Mutating a helical minibinder against a bacterial DUF2267 protein

A binder for this site on a bacterial DUF2267 domain-containing protein faced a mixed chemical problem. Nonpolar side chains, which favor burial, lay beside charged and hydroxyl groups, which need partners if they are taken out of water. The starting design was a helical minibinder of 63 residues.

Target sequence: MNFEKYVANGNLFLKELAEELGVPGDKDRAGRILRAVLHALRRRLTPEEFLDLLAQLPMCIKAIAVDGWRITESPDKSIKHVEDLIHAVMEEDRRTAARDLGNEQHAKEAIKAVIRVIKRHVSDGEIKDVEAELPKQLREFIEEA

Starting binder sequence: METPRERRKRILKALVKMVRRKIARAKDKGEDYKKYRELLVFVFVALGEGEEEARRRVERELS

Predicted complex (target, then binder):
């Protein structure tokens, strides 16, 4: 039980996210949004902390998270405020950002939805470790999601 | 000139090194190092190993 289990667990994660995003059944859109958020978080966190976060996510989600990773460019400390994170996410989804994320307010709500789903799959201790690397506004954003 | 496949492999090998360092540090501190099991399995499978082969290697490393 291995490859089929990984696919099933990944599909359950995406189904949960699609529902949280208000687009039940649209796993492709949920996947694009998830990829964009994970890649934006990847840019802001140290590679070591991002790997700890991934350790608690399903195998297929790990694959999404590490795709195309430029490890030497992390952490990008120019990502300090919530609007910086929103812009980074929209940049990571640049081809379809208007369709998937809409305006900045809708993108903000989508990012919160992704964070909520991640928080349900990852220990409180790991979330606190992620928050510890972040400036106050981003820390509070993750806490309040 | 590095192909996309070669770049992916180089990145994955760098991830193996990072995870092994985390395991070594956790062992030195008497902390839970076995929590990295599934992450290390993931990286070896992504490098092209079969899952059973990767799990055997990881169990040897964590023993």
């Amino acid at each position: 039980m291995n490859f089929e289990k990984y696919v099933a667990n990944g599909n359950l994660f995406l189904k949960e996210l699609a529902e949280e995003l208000g687009v039940p059944g649209d796993k492709d859109r949920a996947g694009r949004i998830l990829r964009a958020v994970l890649h934006a978080l990847r840019r802001r966190l140290t590679p070591e902390e991002f790997l700890d976060l991934l350790a608690q996510l399903p195998m297929c989600i790990k694959a999404i998270a590490v795709d195309g990773w430029r490890i030497t460019e992390s952490p990008d400390k120019s990502i300090k405020h919530v609007e910086d994170l929103i812009h980074a996410v929209m940049e990571e989804d640049r081809r379809t950002a208007a369709r998937d994320l809409g305006n900045e307010q809708h993108a903000k709500e989508a990012i919160k939805a992704v964070i909520r789903v991640i928080k349900r799959h990852v220990s409180d201790g790991e979330i606190k470790d992620v928050e510890a690397e972040l400036p106050k506004q981003l820390r509070e954003f993750i806490e309040e999601a | 000139m590095e192909t996309p496949r070669e770049r992916r492999k180089r990145i994955l090998k760098a991830l193996v090194k990072m995870v092994r360092r985390k395991i070594a540090r956790a062992k030195d501190k008497g902390e839970d190092y076995k929590k990295y099991r599934e992450l290390l399995v993931f990286v070896f499978v992504a490098l092209g190993e079969g899952e059973e082969e990767a799990r055997r290697r990881v169990e040897r490393e964590l023993s």

All structures and binding effects here were computed, and would need experiments to confirm them.

In the starting model, the binder's first helix laid Ile11, Leu15 and Met18 across a target surface that included Leu51 and Trp69, while its Lys22 paired with target Asp52. The second helix contributed Tyr36, Leu39 and Phe42, and the third reached target Tyr6 through Glu51 and Arg55. Each mutant was made from the best design so far, the incumbent, and compared with it. All mutations were in the binder.

1. When it came to M18A with Y36F, predicted binding got worse. Binder Met18 had rested against target Pro47, Glu48 and Leu51, and binder Tyr36 had hydrogen-bonded to target Asp52. The mutant could not be placed reliably, so its contacts were unknown. Alanine removed most of one side chain and phenylalanine the hydroxyl of the other, and either loss could have been responsible.

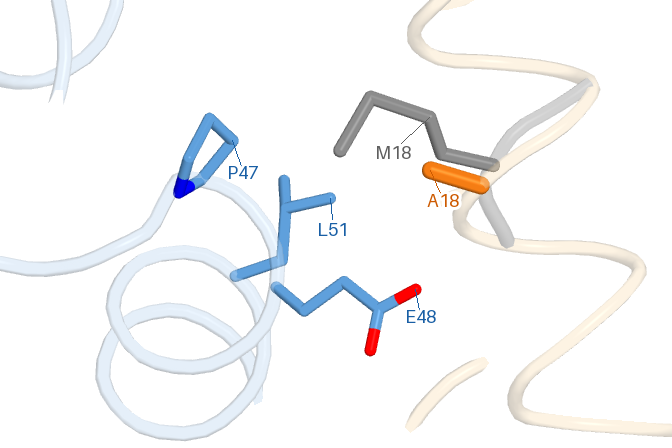
M18A is shown with the old side chain in gray, the new one in orange, and target Pro47, Glu48 and Leu51 in blue. Each close-up shows one of several predicted models, with close polar atoms joined by dashes; some don't hold up in repeat predictions, and the text doesn't count them.

2. The pair Y36D and R55V weakened predicted affinity. Binder Tyr36 and Arg55 had made hydrogen bonds to target Asp52 and Tyr6, respectively, and no dependable complex emerged without them. Aspartate would probably repel Asp52, and a valine side chain could form no hydrogen bond.

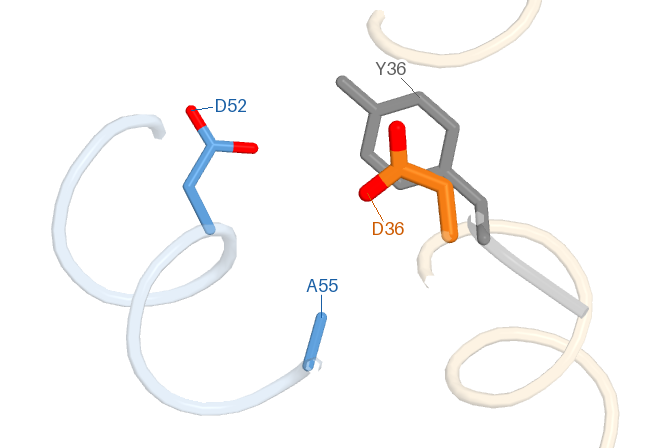
Y36D is shown with target Asp52 and Ala55.

3. The change was M18R with V41Y, and the modelled hold on the target was neither tighter nor looser. Binder Arg18 kept contact with target Glu48 and traded Pro47 and Leu51 for a salt bridge to Asp52. Position 41, on the second helix, made no lasting contact before or after. The binder shifted: its Arg7 reached target Thr72 and its Ile11 reached Pro47 and Ile71, while its Leu15 left Val66, Trp69 and Ile71. Gains and losses may have cancelled, and the incumbent stayed.

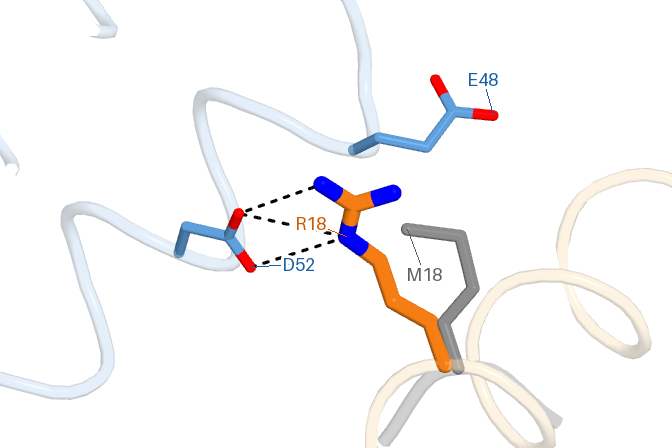
M18R is shown with target Glu48 and Asp52, the old binder laid onto the new pose.

4. With K22R and E51H, affinity was expected to decrease. Binder Lys22 had formed both a salt bridge with target Asp52 and a hydrogen bond to the Glu48 backbone, while binder Glu51 had hydrogen-bonded to target Tyr6. The mutant's placement was uncertain. Arginine kept the positive charge, so the cost perhaps came from its broader shape or from the histidine.

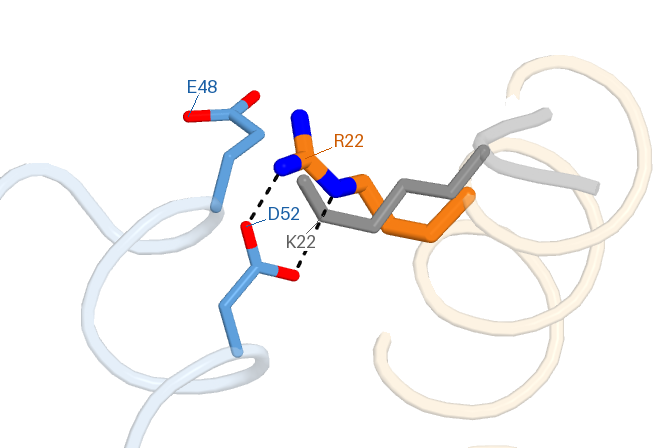
K22R is shown with target Glu48 and Asp52.

5. As for K22I with E51S, computed binding worsened, and no clear binding arrangement appeared. Isoleucine had no charge or donor to offer target Asp52 and Glu48, and serine was probably too short to reach target Tyr6 as glutamate had.

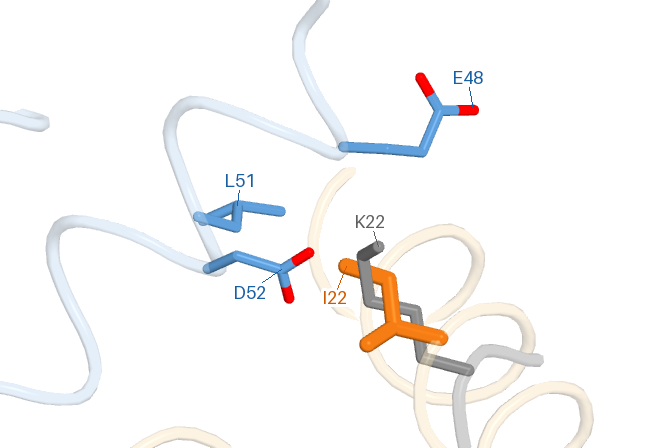
K22I is shown with target Glu48, Leu51 and Asp52.

6. Combining K22Q with E38I lowered predicted affinity. Binder Glu38, on the second helix, had only grazed target Tyr6 and Met59, and the mutant's contacts could not be established. Glutamine could still donate hydrogen bonds but could not replace the salt bridge to target Asp52, a plausible cost that was not separable from the effect of E38I.

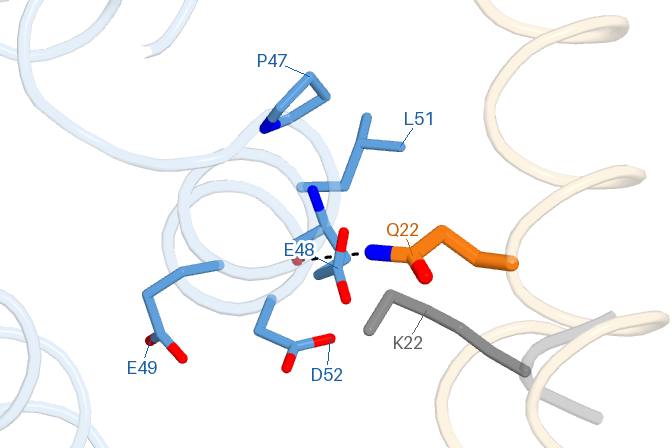
K22Q is shown with target Pro47, Glu48, Glu49, Leu51 and Asp52.

7. The mutations were L39R and E51R, and the predicted hold was looser. Binder Leu39 had nestled against target Leu51 and Lys62, whereas the mutant had no trustworthy position. Arg39 may have brought a like charge too near Lys62, and Arg51 reversed the charge facing target Asn2 and Tyr6, removing a hydrogen-bond acceptor.

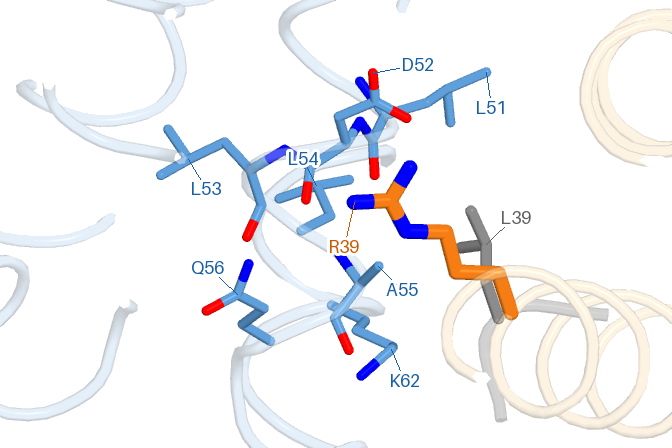
L39R is shown with target Leu51, Asp52, Leu53, Leu54, Ala55, Gln56 and Lys62, the mutant laid onto the earlier pose.

8. Given M18F and L39Y, affinity was predicted to fall. Both original side chains had leaned on target Leu51, from different binder helices. Rigid aromatic rings might have crowded that shared space, although the modelled complex was too uncertain to show a clash.

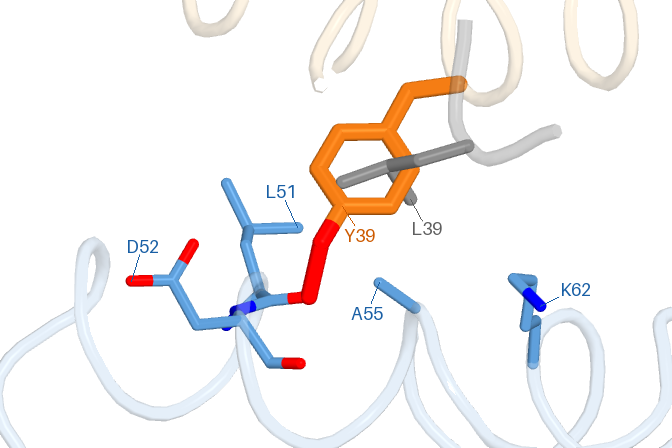
L39Y is shown with target Leu51, Asp52, Ala55 and Lys62.

9. When it came to L15I with K22Y, modelled binding declined. Binder Leu15 had sat among target Leu51, Val66, Trp69 and Ile71, and no convincing fit was found for the mutant. Isoleucine, branching nearer the backbone, may have filled that space differently, while tyrosine gave up the charge that complemented target Asp52.

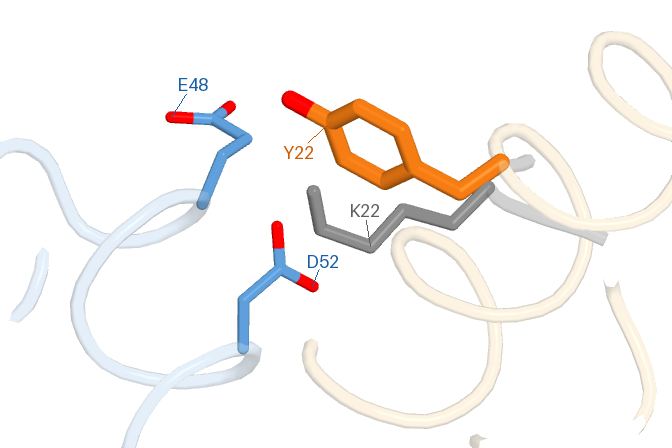
K22Y is shown with target Glu48 and Asp52, the mutant laid onto the earlier pose.

10. The pair V19T and V41I left predicted affinity about as it was. On the first helix, Thr19 brushed target Leu51 as lightly as the similarly shaped valine had, and binder position 41 again had no steady partner. Little changed at the interface, and neither mutation was carried forward.

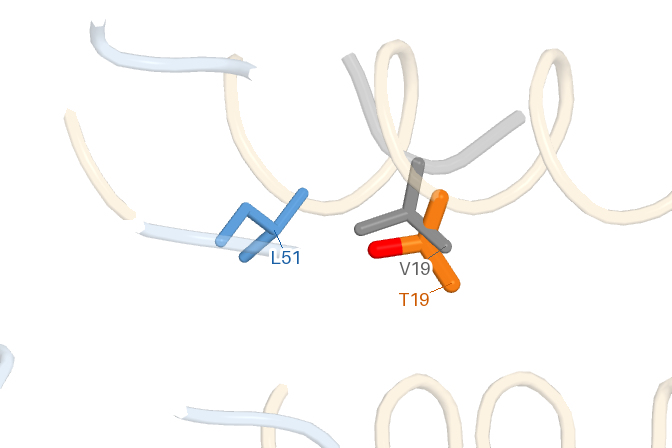
V19T is shown with target Leu51.

11. The change was K22M with F42Y, and the computed hold loosened. Binder Phe42 had fitted against target Met59, Lys62, Ala63 and Val66, but where the mutant sat remained unclear. A hydroxyl may have been costly to bury in that largely nonpolar setting, and methionine offered much of lysine's length without its charge.

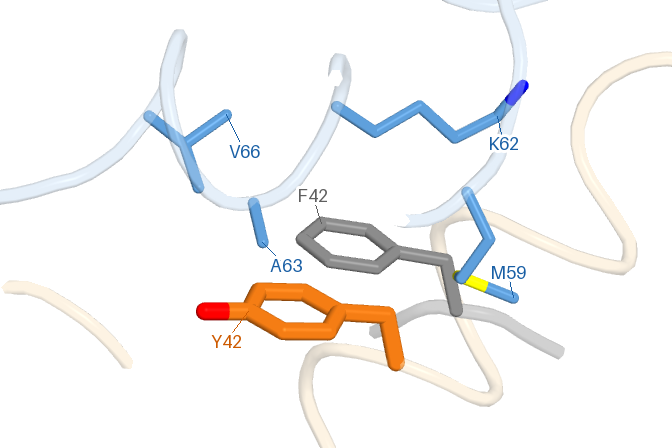
F42Y is shown with target Met59, Lys62, Ala63 and Val66.

12. With L39F and F42D, affinity was expected to drop, and the complex was poorly defined. Although target Lys62 offered a possible partner for aspartate, losing the ring against target Met59, Ala63 and Val66 probably cost more. The added bulk at binder position 39 could also have contributed.

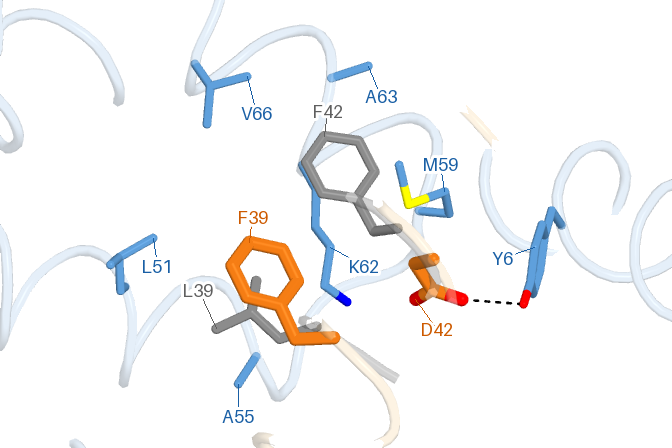
F42D and L39F are shown with target Tyr6, Leu51, Ala55, Met59, Lys62, Ala63 and Val66.

13. As for M18N with F42Q, predicted binding got worse. Polar amides replaced the side chains that had covered the patches around target Leu51 and Val66. No reliable new contacts could be read, but reduced hydrophobic burial was a reasonable explanation.

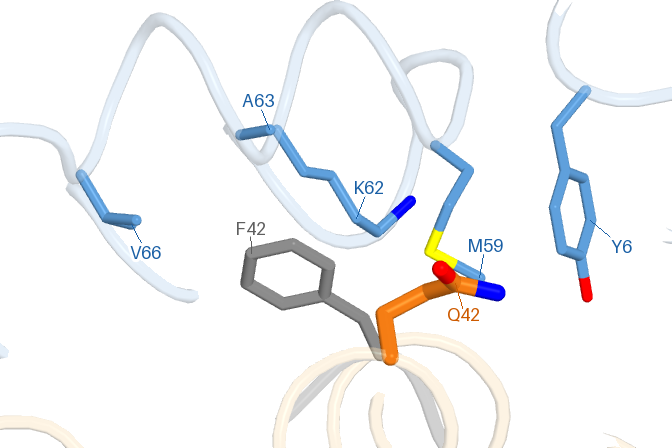
F42Q is shown with target Tyr6, Met59, Lys62, Ala63 and Val66, the mutant laid onto the earlier pose.

14. Pairing M18W with F42D weakened computed affinity and left the binder's position in doubt. Tryptophan may have been too bulky for methionine's place beside target Pro47, Glu48 and Leu51. However, the loss of binder Phe42 might alone have explained the result. The starting design remained the incumbent.

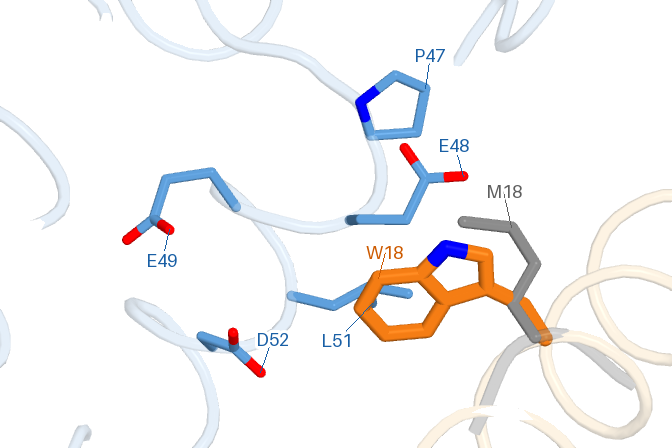
M18W is shown with target Pro47, Glu48, Glu49, Leu51 and Asp52, the mutant laid onto the earlier pose.

15. The mutations were A14I and D28R, both on the first helix, and the predicted hold was far tighter. Binder Ala14 had scarcely reached target Ile71, whereas Ile14 settled against it, plausibly burying more nonpolar surface. Position 28 had no steady target contact as either residue, but its charge reversal could have acted indirectly, so the credit belonged to the pair. This mutant became the incumbent.

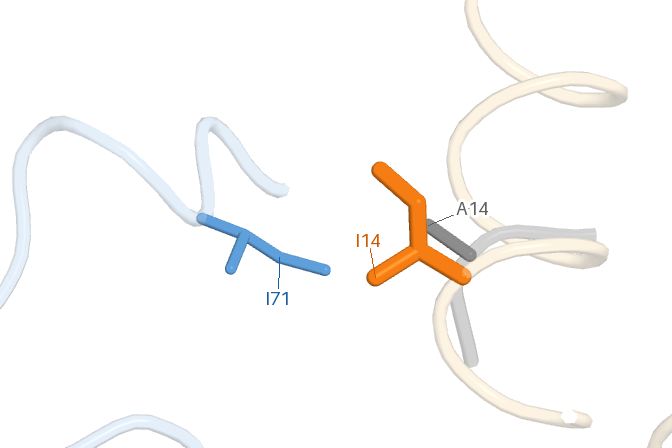
A14I is shown with target Ile71.

16. With L15I and L39F added, affinity was expected to decrease sharply. In the incumbent, binder Leu15 touched target Leu51, Trp69 and Ile71, and binder Leu39 touched target Leu51, Ala55 and Lys62. The mutant gave no credible complex. Both replacements were hydrophobic, which suggested that shape mattered at one or both positions.

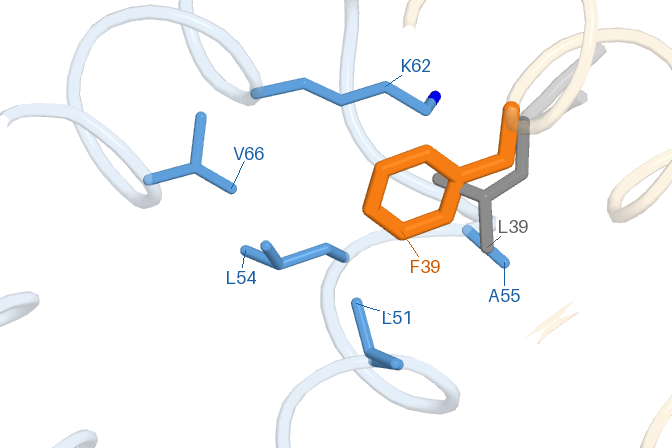
L39F is shown with target Leu51, Leu54, Ala55, Lys62 and Val66.

17. When it came to M18F with E51M, predicted binding became far worse. The incumbent's Glu51 had lain against target Met1, Asn2 and Tyr6, hydrogen-bonding to Tyr6 and to both the backbone and side chain of Asn2. Methionine could not reproduce those bonds, and a ring at binder position 18 may have fitted poorly beside target Pro47. The mutant's own contacts were unresolved.

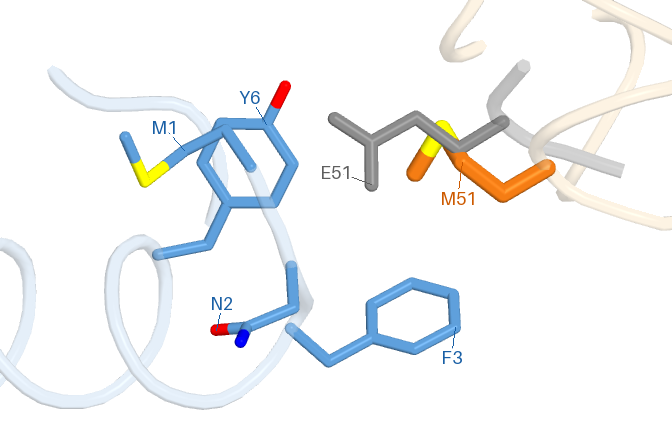
E51M is shown with target Met1, Asn2, Phe3 and Tyr6.

18. The pair I11V and A46E greatly improved predicted affinity. The incumbent's Ile11 had contacted only target Ile71, while the smaller Val11 met Trp69 as well. On the second helix, Glu46 just skimmed target Ala63, where alanine had made no steady contact. Binder Val19 also came to rest against target Leu51. Trimming position 11 may have let the first helix seat better, but these modest changes did not fully explain so large a gain. Both mutations passed into the new incumbent.

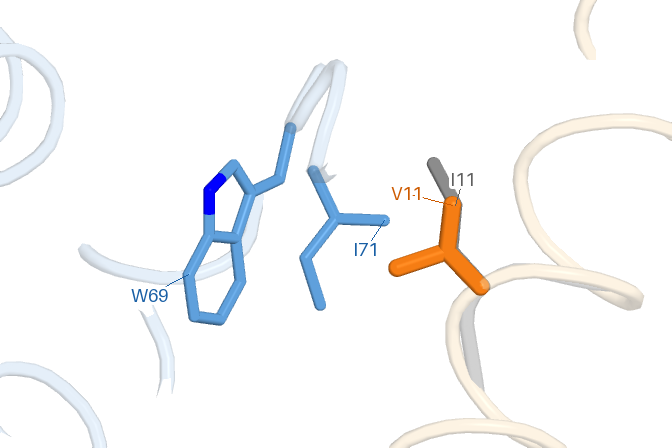
I11V is shown with target Trp69 and Ile71.

19. The change was M18A with E46V, and the modelled hold was far looser, with no dependable placement. As in the first mutant, alanine was probably too small to cover target Pro47, Glu48 and Leu51. Binder Glu46 had made only glancing contact with target Ala63, but losing its charge could also have mattered. The incumbent was kept.

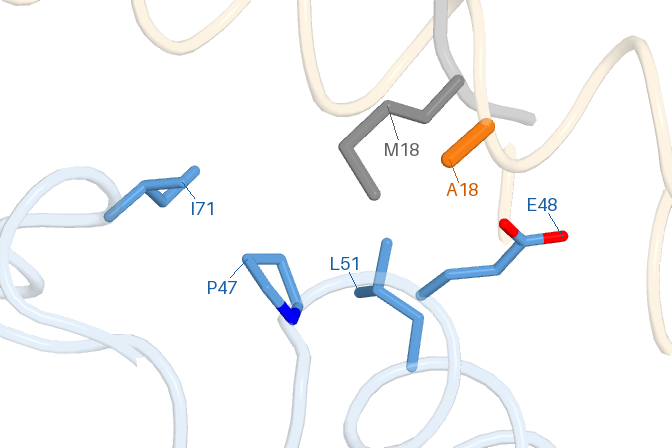
M18A is shown with target Pro47, Glu48, Leu51 and Ile71.

The best design overall was mutant 18, which carried I11V, A14I, D28R and A46E. It was predicted to bind far better than the start, and its interface was modelled with confidence.

Final binder sequence: METPRERRKRVLKILVKMVRRKIARAKRKGEDYKKYRELLVFVFVELGEGEEEARRRVERELS

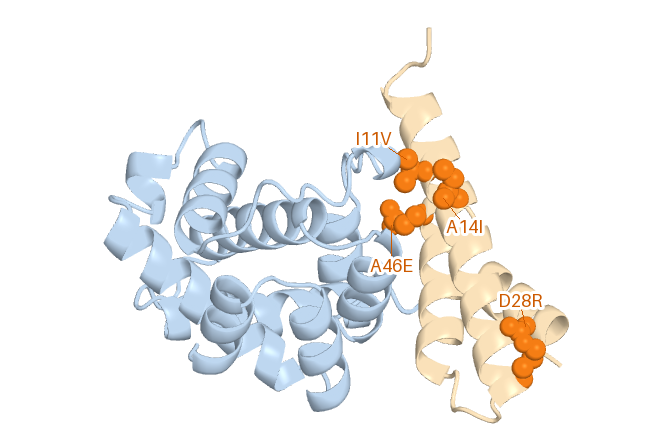
The whole final complex is shown with the target in pale blue, the binder in pale orange, and side chains that differ from the start as orange spheres.

Because mutations came in pairs, the preferences of single positions remained inferences. The predictions favored a closely fitted nonpolar face on the binder's first helix: Val11 and Ile14 at target Ile71, Leu15 between Leu51 and Trp69, and Val19 beside Leu51. Position 18 seemed to need a long, flexible side chain, with methionine retained and arginine tolerated in a shifted pose. On the second helix, they favored Leu39 against target Leu51, Ala55 and Lys62, and the plain aromatic ring of Phe42 against Met59, Lys62, Ala63 and Val66.

Around that core, the predictions favored specific polar partners: binder Lys22 for target Asp52 and the Glu48 backbone, the hydroxyl of binder Tyr36 for Asp52, and binder Glu51 and Arg55 for target Tyr6. Binder Arg28 and Glu46 accompanied the gains without a clear contact role. The changes to avoid, as far as these pairs showed, were replacing those polar partners, putting rings at positions 18 or 39, shortening Met18, altering the branching of Leu15, and making position 42 more polar. Predicted binding improved when the central contacts were preserved and positions at their edge were adjusted.